# Nanobody design against Onchocerca GrpE

Target, a GrpE protein homolog from Onchocerca (possibly one domain of it): FFFQVADILDLAVGAVKKEDLDNNASLKNLFEGLEMTRTVLQKTFVKHGLKQISPEGEKFDPVLHEAVFQIPKDQAKFESGRVAQVIKIGYALQNRPIRAAKVGVVQ

Starting nanobody (VHH): QVQLQESGGGLVQAGGSLRLSCAASGSNFSNYPMGWYRQAPGKQREFVAISYEGETYYAGSVKGRFTISRDNAKNTVYLQMNSLEPEDTAVYYCNVFRKGVSYWGQGTQVTVSA

Structure prediction before any mutation:
């Protein structure tokens, strides 16, 4: 439930092009409000022991990560067995994974 | 037994478009990643796009030109390829990624002429 809200906020922030902010004060105010909301949500998560799992470049760990596709080694910037891309951030509560990160893994 | 059948390949001029389809049979794959890879002559198979749980991800070389979509009722994944370039010439393979194992179709040839 709360992770869906976090995902939607990330999508909304990511939809804003930085060059558009310089030309539209109302859009800039909205973007800054969204960024602040995301920051408050993240701080609330941390306060309650919730940590993000965003493991780009780290060794693949089947406890924390769900592999959803593979990238060939010559297309990847990391060694075989490492996380090449995070497509959905995971979460752990007090070091226990609640939602694994969905990742592509280097072959 | 899982079977994947690609279709929609062919010859197209640079700047043109093609739409690839991949029908999956032998199981319901609505809950598994489905995607596309390609292999040019003399090269290793490379990742193109993936669709899983409403998320999509593209290789940098095709982002903005290719769009993956799926129809779970038909157990089918599509790849809309726009603004095709000669470098996109390859055999395109459909992929289902299930519990750490990739399943592949036989491939469909896409040839982009200058």
């Amino acid at each position: 439930f709360f992770f869906q809200v976090a995902d939607i906020l990330d999508l909304a922030v990511g939809a804003v092009k930085k060059e558009d902010l310089d030309n539209n004060a109302s859009l800039k105010n909205l973007f800054e409000g969204l960024e602040m909301t995301r920051t408050v949500l993240q701080k609330t998560f941390v306060k309650h022991g919730l940590k993000q799992i965003s493991p780009e470049g780290e060794k693949f760990d089947p406890v924390l990560h769900e592999a959803v596709f593979q990238i060939p080694k010559d297309q990847a910037k990391f060694e075989s067995g490492r996380v090449a891309q995070v497509i959905k951030i995971g979460y752990a509560l007090q070091n226990r994974p609640i939602r694994a990160a969905k990742v592509g893994v280097v072959q | 037994q899982v079977q994947l059948q690609e279709s929609g390949g062919g010859l197209v001029q640079a700047g043109g478009s093609l739409r690839l389809s991949c029908a999956a049979s032998g199981s319901n794959f609505s809950n598994y990643p489905m995607g596309w890879y390609r292999q040019a002559p003399g090269k290793q198979r490379e990742f193109v796009a993936i669709s899983y749980e409403g998320e999509t991800y593209y290789a940098g070389s095709v982002k903005g030109r290719f769009t993956i979509s799926r129809d779970n009722a038909k157990n089918t994944v599509y790849l809309q390829m726009n603004s095709l370039e000669p470098e996109d010439t390859a055999v395109y393979y459909c992929n289902v990624f299930r519990k750490g194992v990739s399943y592949w179709g036989q491939g469909t040839q896409v040839t982009v002429s200058a």

Residues are numbered sequentially along each chain, not by an antibody scheme. All structures and binding outcomes here are model predictions, and none comes from an experiment.

The site centers on the target stretch E66, A67, V68, F69 and Q70, which is largely strand. Nearby are target P72, the helical D74 and Q75, and the strand residues Q85, I87, K88 and K102. It offers a hydrophobic patch bordered by charges, which the starting binder meets with all three CDRs and part of its framework.

## 1. E55S

With E55S in CDR2, predicted affinity rises. Binder E55 lies against target K88 in a salt bridge, whereas serine only grazes target L11, I87 and K88. Binder E53 switches its salt bridge from target K102 to K88 and hydrogen bonds to the backbone there, while binder Y52 gains contact with target I87. This rearrangement may more than repay the lost charge. The mutation is kept.

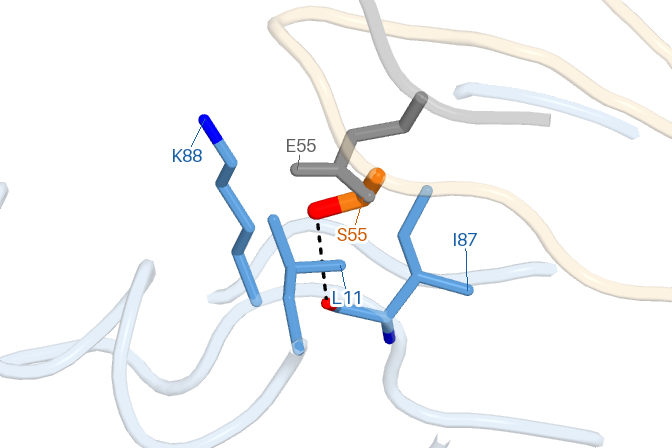
Close-up of E55S near target L11, I87 and K88, with the old side chain gray, the new one orange and target residues blue. In every panel, a dashed line is a polar contact in that particular model; the text counts only contacts that most of the models share.

## 2. Y52N and A59R

Combining Y52N and A59R, both in CDR2, makes predicted affinity fall sharply. Binder Y52 had hydrogen bonded to target E66 and rested on V68, I87 and K102, while binder A59 only brushed target Q75. The model cannot place this variant reliably, so its contacts are unknown and neither mutation can be singled out. Both are dropped.

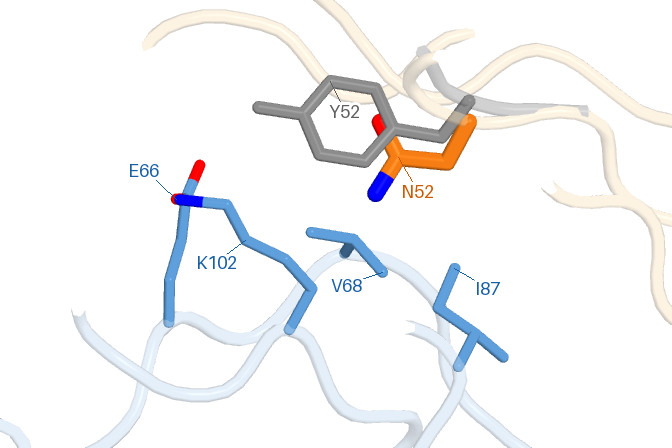
Y52N, with the variant laid onto the earlier design's pose, beside target E66, V68, I87 and K102.

## 3. P33S and I50M

The variant with P33S in CDR1 and I50M in CDR2 is predicted to bind more tightly. Serine keeps proline's contact with target V68 and adds a hydrogen bond to its backbone, something proline cannot donate. The longer, flexible methionine stays on target F69 and also reaches I87. Either change could explain the gain, which comes despite binder E53 losing its salt bridge to target K88. Both are carried forward.

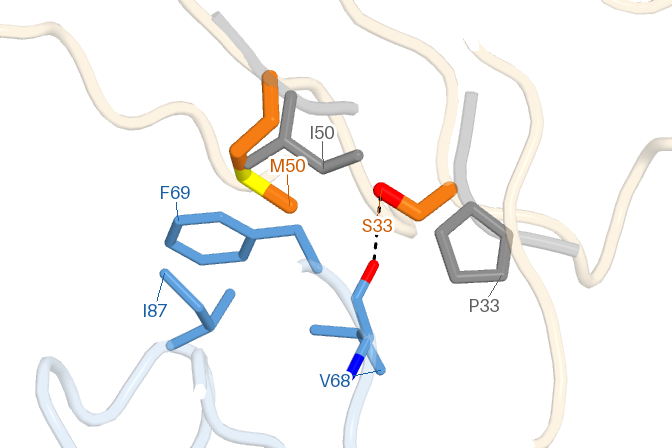
P33S and I50M with target V68, F69 and I87.

## 4. Y52G

Predicted affinity is far lower with Y52G in CDR2. The tyrosine covers target V68, K88 and K102, but glycine makes no lasting contact, and binder M50 also loses target I87. Binder E53 settles against target K102, evidently a poor replacement. As a single mutation, this shows that the side chain at 52 matters in the model. Tyrosine stays.

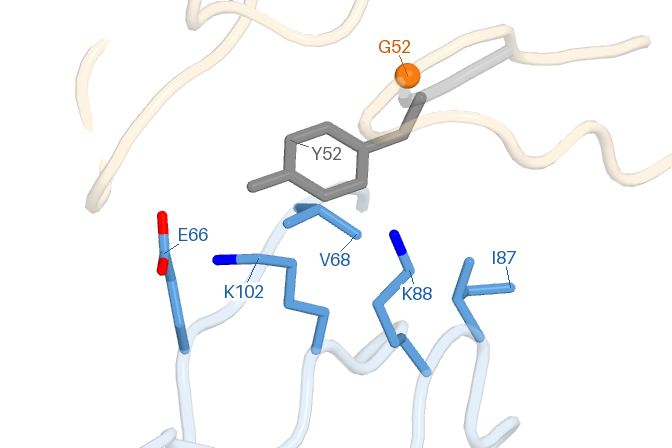
Y52G among target E66, V68, I87, K88 and K102.

## 5. M50G

M50G in CDR2 causes a large fall in predicted affinity. Methionine lies across target F69 and I87, while glycine hardly reaches F69. Binder S33 and Y52 pick up contact with that ring, and binder F97 loses it. The likely cost is a gap over the hydrophobic patch that the neighbors cannot properly fill. Methionine is retained.

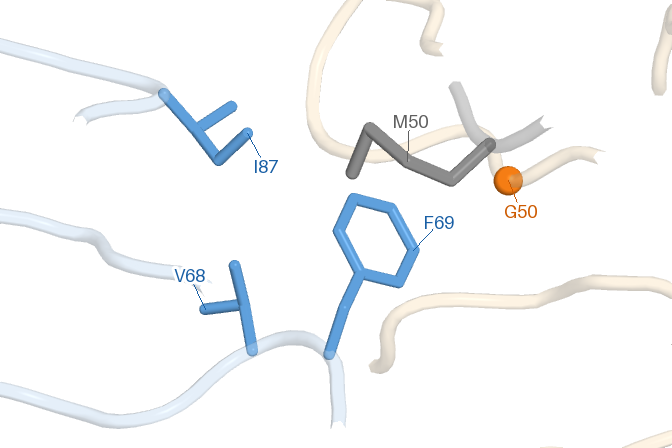
M50G with target V68, F69 and I87.

## 6. G54D

G54D in CDR2 leaves predicted affinity about the same. Glycine only skims target L11, whereas aspartate forms a salt bridge with target K88, as binder E53 now does too. However, binder M50 leaves target I87, and target K88 loses its packing with binder Y52 and its backbone hydrogen bond with binder E53. The gains and losses appear to cancel, and the mutation is not kept.

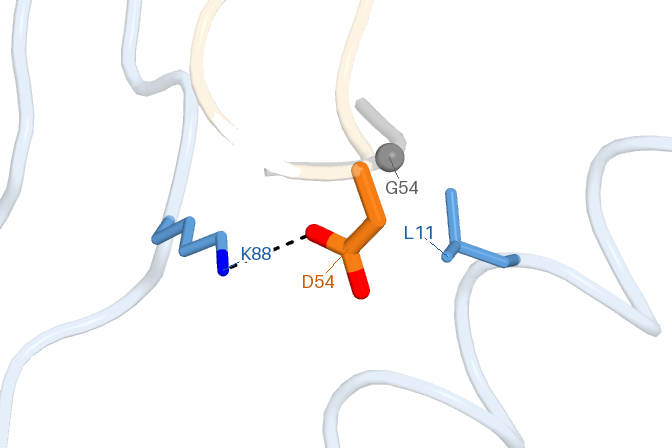
G54D beside target L11 and K88.

## 7. Y52D and Y57H

Predicted affinity is essentially unchanged by Y52D with Y57H, both in CDR2. Aspartate keeps tyrosine's contact with target V68 and replaces its packing on target K88 and K102 with a salt bridge to K102. Histidine covers target F69, Q85 and I87, as the tyrosine at 57 does. Charge pairing may therefore stand in for the ring at 52, at least in this combination. The best design so far stays as it is.

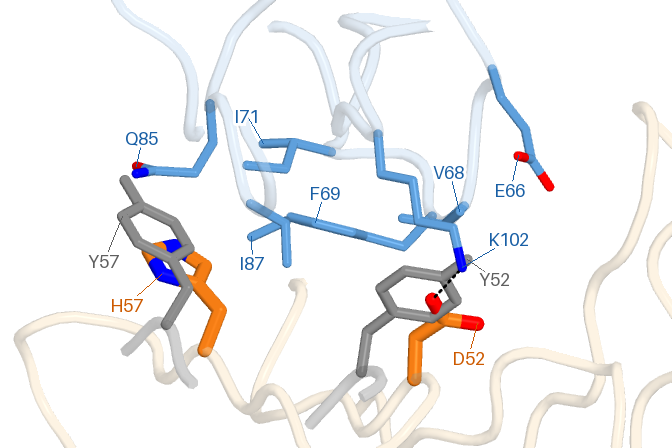
Y52D and Y57H with target E66, V68, F69, Q85, I87 and K102.

## 8. K99R

The variant with K99R in CDR3 is predicted to bind about as tightly as the best design so far. Lysine has no persistent target contact, and arginine only brushes target A67. Exchanging positive side chains at the fringe of the interface seems to matter little, and lysine remains.

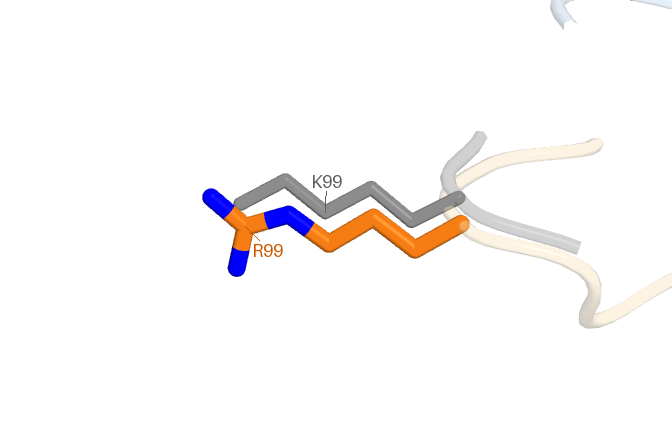
K99R, with no target residue close enough to be drawn.

## 9. S33W and Y52T

With S33W in CDR1 and Y52T in CDR2, predicted affinity falls steeply. Binder S33 had hydrogen bonded to the backbone of target V68, and binder Y52 had covered target V68, K88 and K102. No dependable pose emerges for the variant. Tryptophan may crowd the strand, or threonine may cover too little of it, but the pair cannot separate these explanations. Neither is kept.

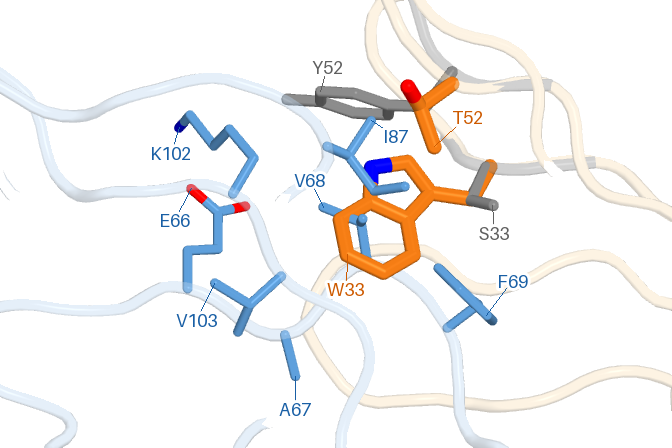
S33W and Y52T, with the variant laid onto the earlier design's pose, near target E66, V68, F69 and K102.

## 10. S102L

Predicted affinity is lower with S102L in CDR3. Serine only grazes target Q70, and leucine does little more, brushing target Q70 and Q107, polar neighbors that offer it little hydrophobic surface. Elsewhere, binder M50 and Y57 lose target I87, while binder Y37, Y52 and Y57 gain target P72, I87 and I71, respectively. These mixed shifts do not clearly explain the decline. Serine stays.

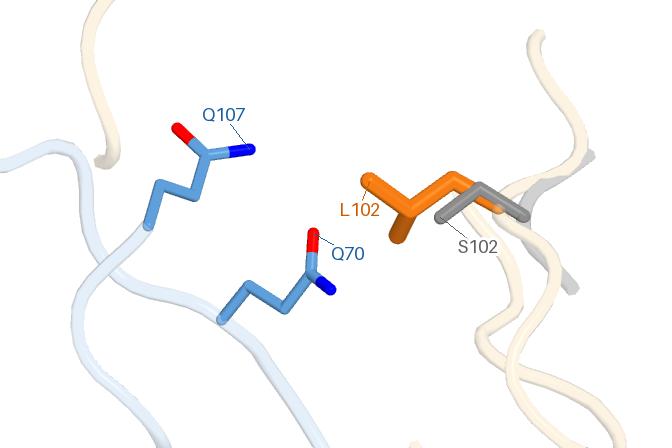
S102L beside target Q70 and Q107.

## 11. S55E and G100M

Pairing S55E in CDR2 with G100M in CDR3 makes predicted affinity rise. The restored glutamate goes beyond serine's glancing contacts, lying against target I87 and K88 and forming a salt bridge with K88. Methionine lightly touches target A67 and Q70, where glycine had no stable contact. Binder Y52 hydrogen bonds to target E66, binder Q44 meets target D74, and binder M50 shifts from target I87 to V68.

Since removing this glutamate helped in variant 1, either its value depends on the surrounding residues or G100M supplies the gain. Both mutations enter the best design so far.

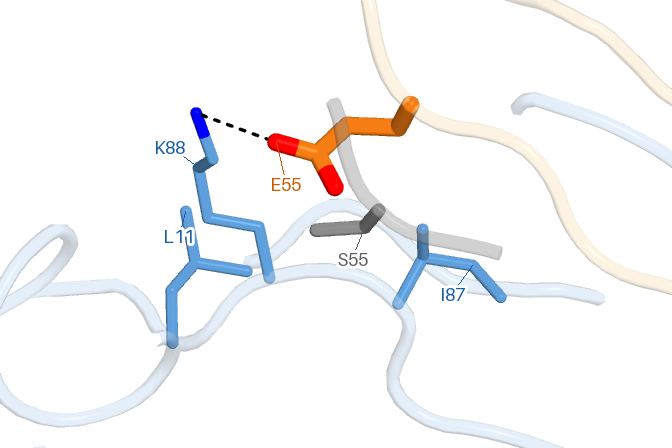
S55E with target L11, I87 and K88.

## 12. M50I and E53Q

The CDR2 pair M50I and E53Q is predicted to bind more weakly. Isoleucine keeps methionine's contact with target F69 but misses V68. Glutamine reduces the glutamate's salt bridge with target K102 to a hydrogen bond. Binder S33 also loses its packing on target V68, and binder E55 on target I87. Thinner hydrophobic coverage and the lost charge could each contribute, and both mutations are discarded.

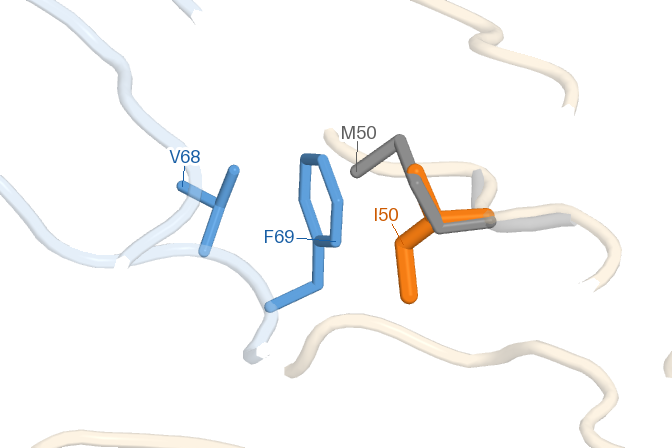
M50I with target V68 and F69.

## 13. Y52V and Y57I

Predicted affinity is much lower with Y52V and Y57I in CDR2. Valine retains target V68 but loses tyrosine's hydrogen bond to target E66 and its contact with K102. Isoleucine holds target F69 and I87 but cannot hydrogen bond to Q85. Binder E53 also ends up near the like-charged target E66. These purely hydrophobic replacements seem to serve the polar rim poorly, and both tyrosines remain.

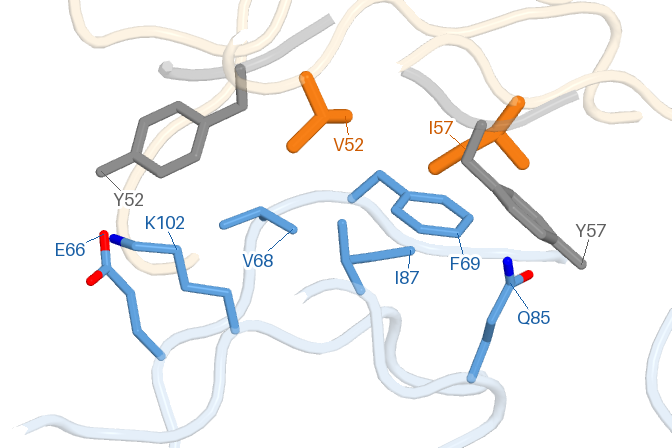
Y52V and Y57I with target E66, V68, F69, Q85, I87 and K102.

## 14. Y52R and Y57H

Y52R with Y57H, both in CDR2, sends predicted affinity down sharply. Arginine touches target V68 and trades tyrosine's hydrogen bond to target E66 for a salt bridge, but brings positive charge close to target K102. Histidine preserves the contacts with target F69 and I87 and the hydrogen bond to Q85. Because Y57H was tolerated alongside Y52D, suspicion falls on arginine, although the background differs. The pair is dropped.

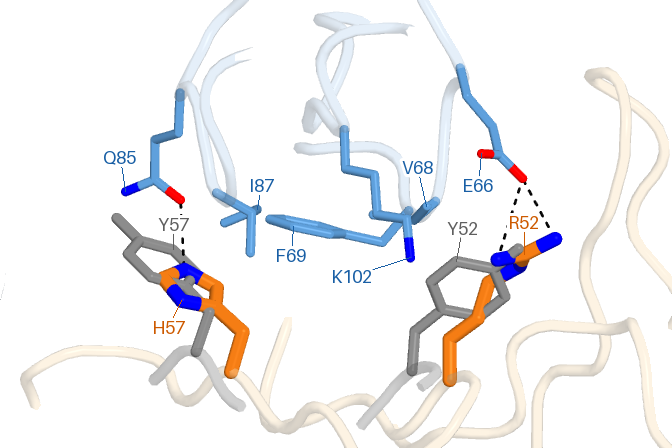
Y52R and Y57H with target E66, V68, F69, Q85, I87 and K102.

## 15. S33N and Y52F

The variant carrying S33N in CDR1 and Y52F in CDR2 is predicted to bind far more weakly. Asparagine reproduces serine's packing and backbone hydrogen bond at target V68. Phenylalanine, lacking the hydroxyl, rests on target V68 and I87 and loses E66 and K102. Binder E53 approaches the like-charged target E66, and binder E55 no longer packs against target I87 or K88. The disturbance spreads through CDR2, but this pair alone cannot show which mutation causes it. Neither is adopted.

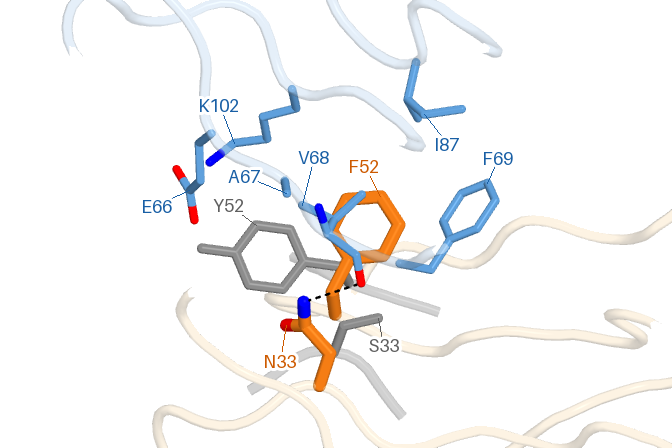
S33N and Y52F with target E66, V68, F69, I87 and K102.

## 16. Y52I and Y57R

Predicted affinity falls with Y52I and Y57R in CDR2. Isoleucine keeps only target V68, giving up tyrosine's contacts with target E66 and K102. Arginine still lies on target F69 and I87 and hydrogen bonds to Q85. Binder S33 and M50 lose their packing on target V68. The decline is smaller than in variant 13, perhaps because the bond to target Q85 survives. Both mutations are set aside.

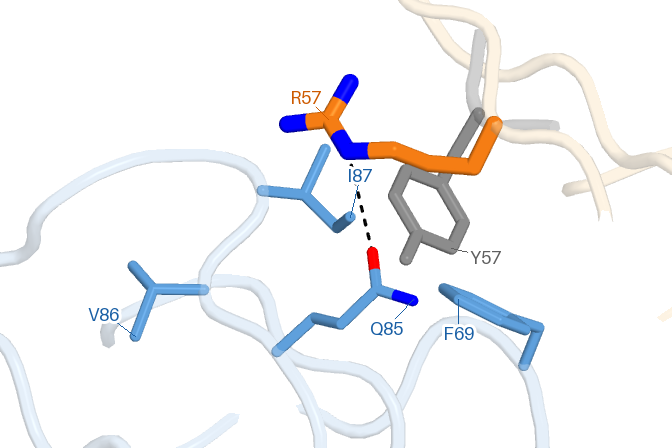
Y57R with target F69, Q85, V86 and I87.

## 17. Y52F and S102N

Y52F in CDR2 with S102N in CDR3 leaves predicted affinity roughly level. Phenylalanine loses target E66 but stays on V68 and K102. Asparagine hydrogen bonds to target Q70, which serine only grazes, and binder E53 switches its salt bridge from target K102 to K88.

The new hydrogen bond may offset the lost one. Alternatively, the hydroxyl at 52 matters little and S33N drove the loss in variant 15. The best design so far is unchanged.

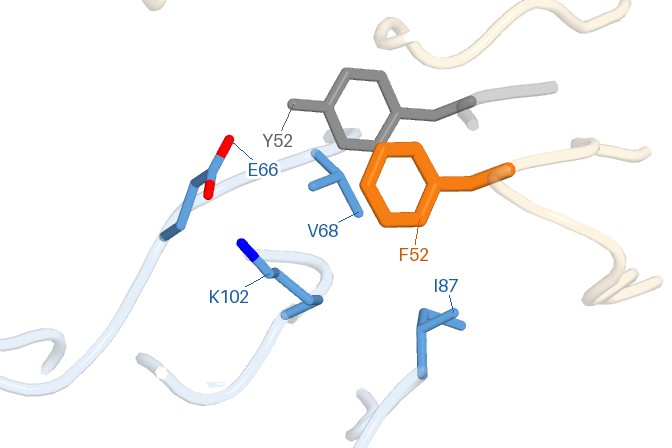
Y52F with target E66, V68, I87 and K102.

## The final design

The best design overall is variant 11: QVQLQESGGGLVQAGGSLRLSCAASGSNFSNYSMGWYRQAPGKQREFVAMSYEGETYYAGSVKGRFTISRDNAKNTVYLQMNSLEPEDTAVYYCNVFRKMVSYWGQGTQVTVSA

It differs from the start by P33S, I50M and G100M, with position 55 back at glutamate. Its predicted affinity is far higher than that of the starting design, and the modelled interface is moderately confident.

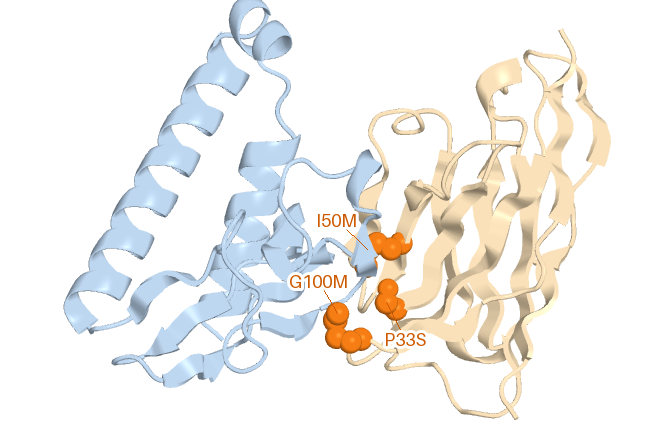
The final complex, with the target pale blue, the binder pale orange and side chains that differ from the start as orange spheres.

## What this target wants from a binder

The predictions favor hydrophobic cover over target V68, F69 and I87, supplied by binder M50, Y52 and Y57 together with F47 and F97. Binder Y37 and F47 also make backbone hydrogen bonds involving target Q70 and Q75. Positions 37, 47 and 97 are never varied, so their preferences are untested.

Methionine is the favored residue at binder 50, alongside a small hydrogen bond donor, serine, at 33. At 52, tyrosine is the safest choice, though aspartate and phenylalanine each hold level in one pairing. Position 57 appears to suit a side chain that both covers the patch and reaches target Q85, such as tyrosine or histidine.

Acidic residues at binder 53 and 55 complement target K102 and K88, but an extra salt bridge does not guarantee higher predicted affinity. Methionine at 100 belongs to the best design, with its own contribution unresolved.

The predictions argue most directly against glycine at binder 50 or 52 and leucine at 102. On the less certain evidence of paired mutations, they also disfavor side chains larger than serine at 33, and arginine, asparagine or β-branched residues at 52.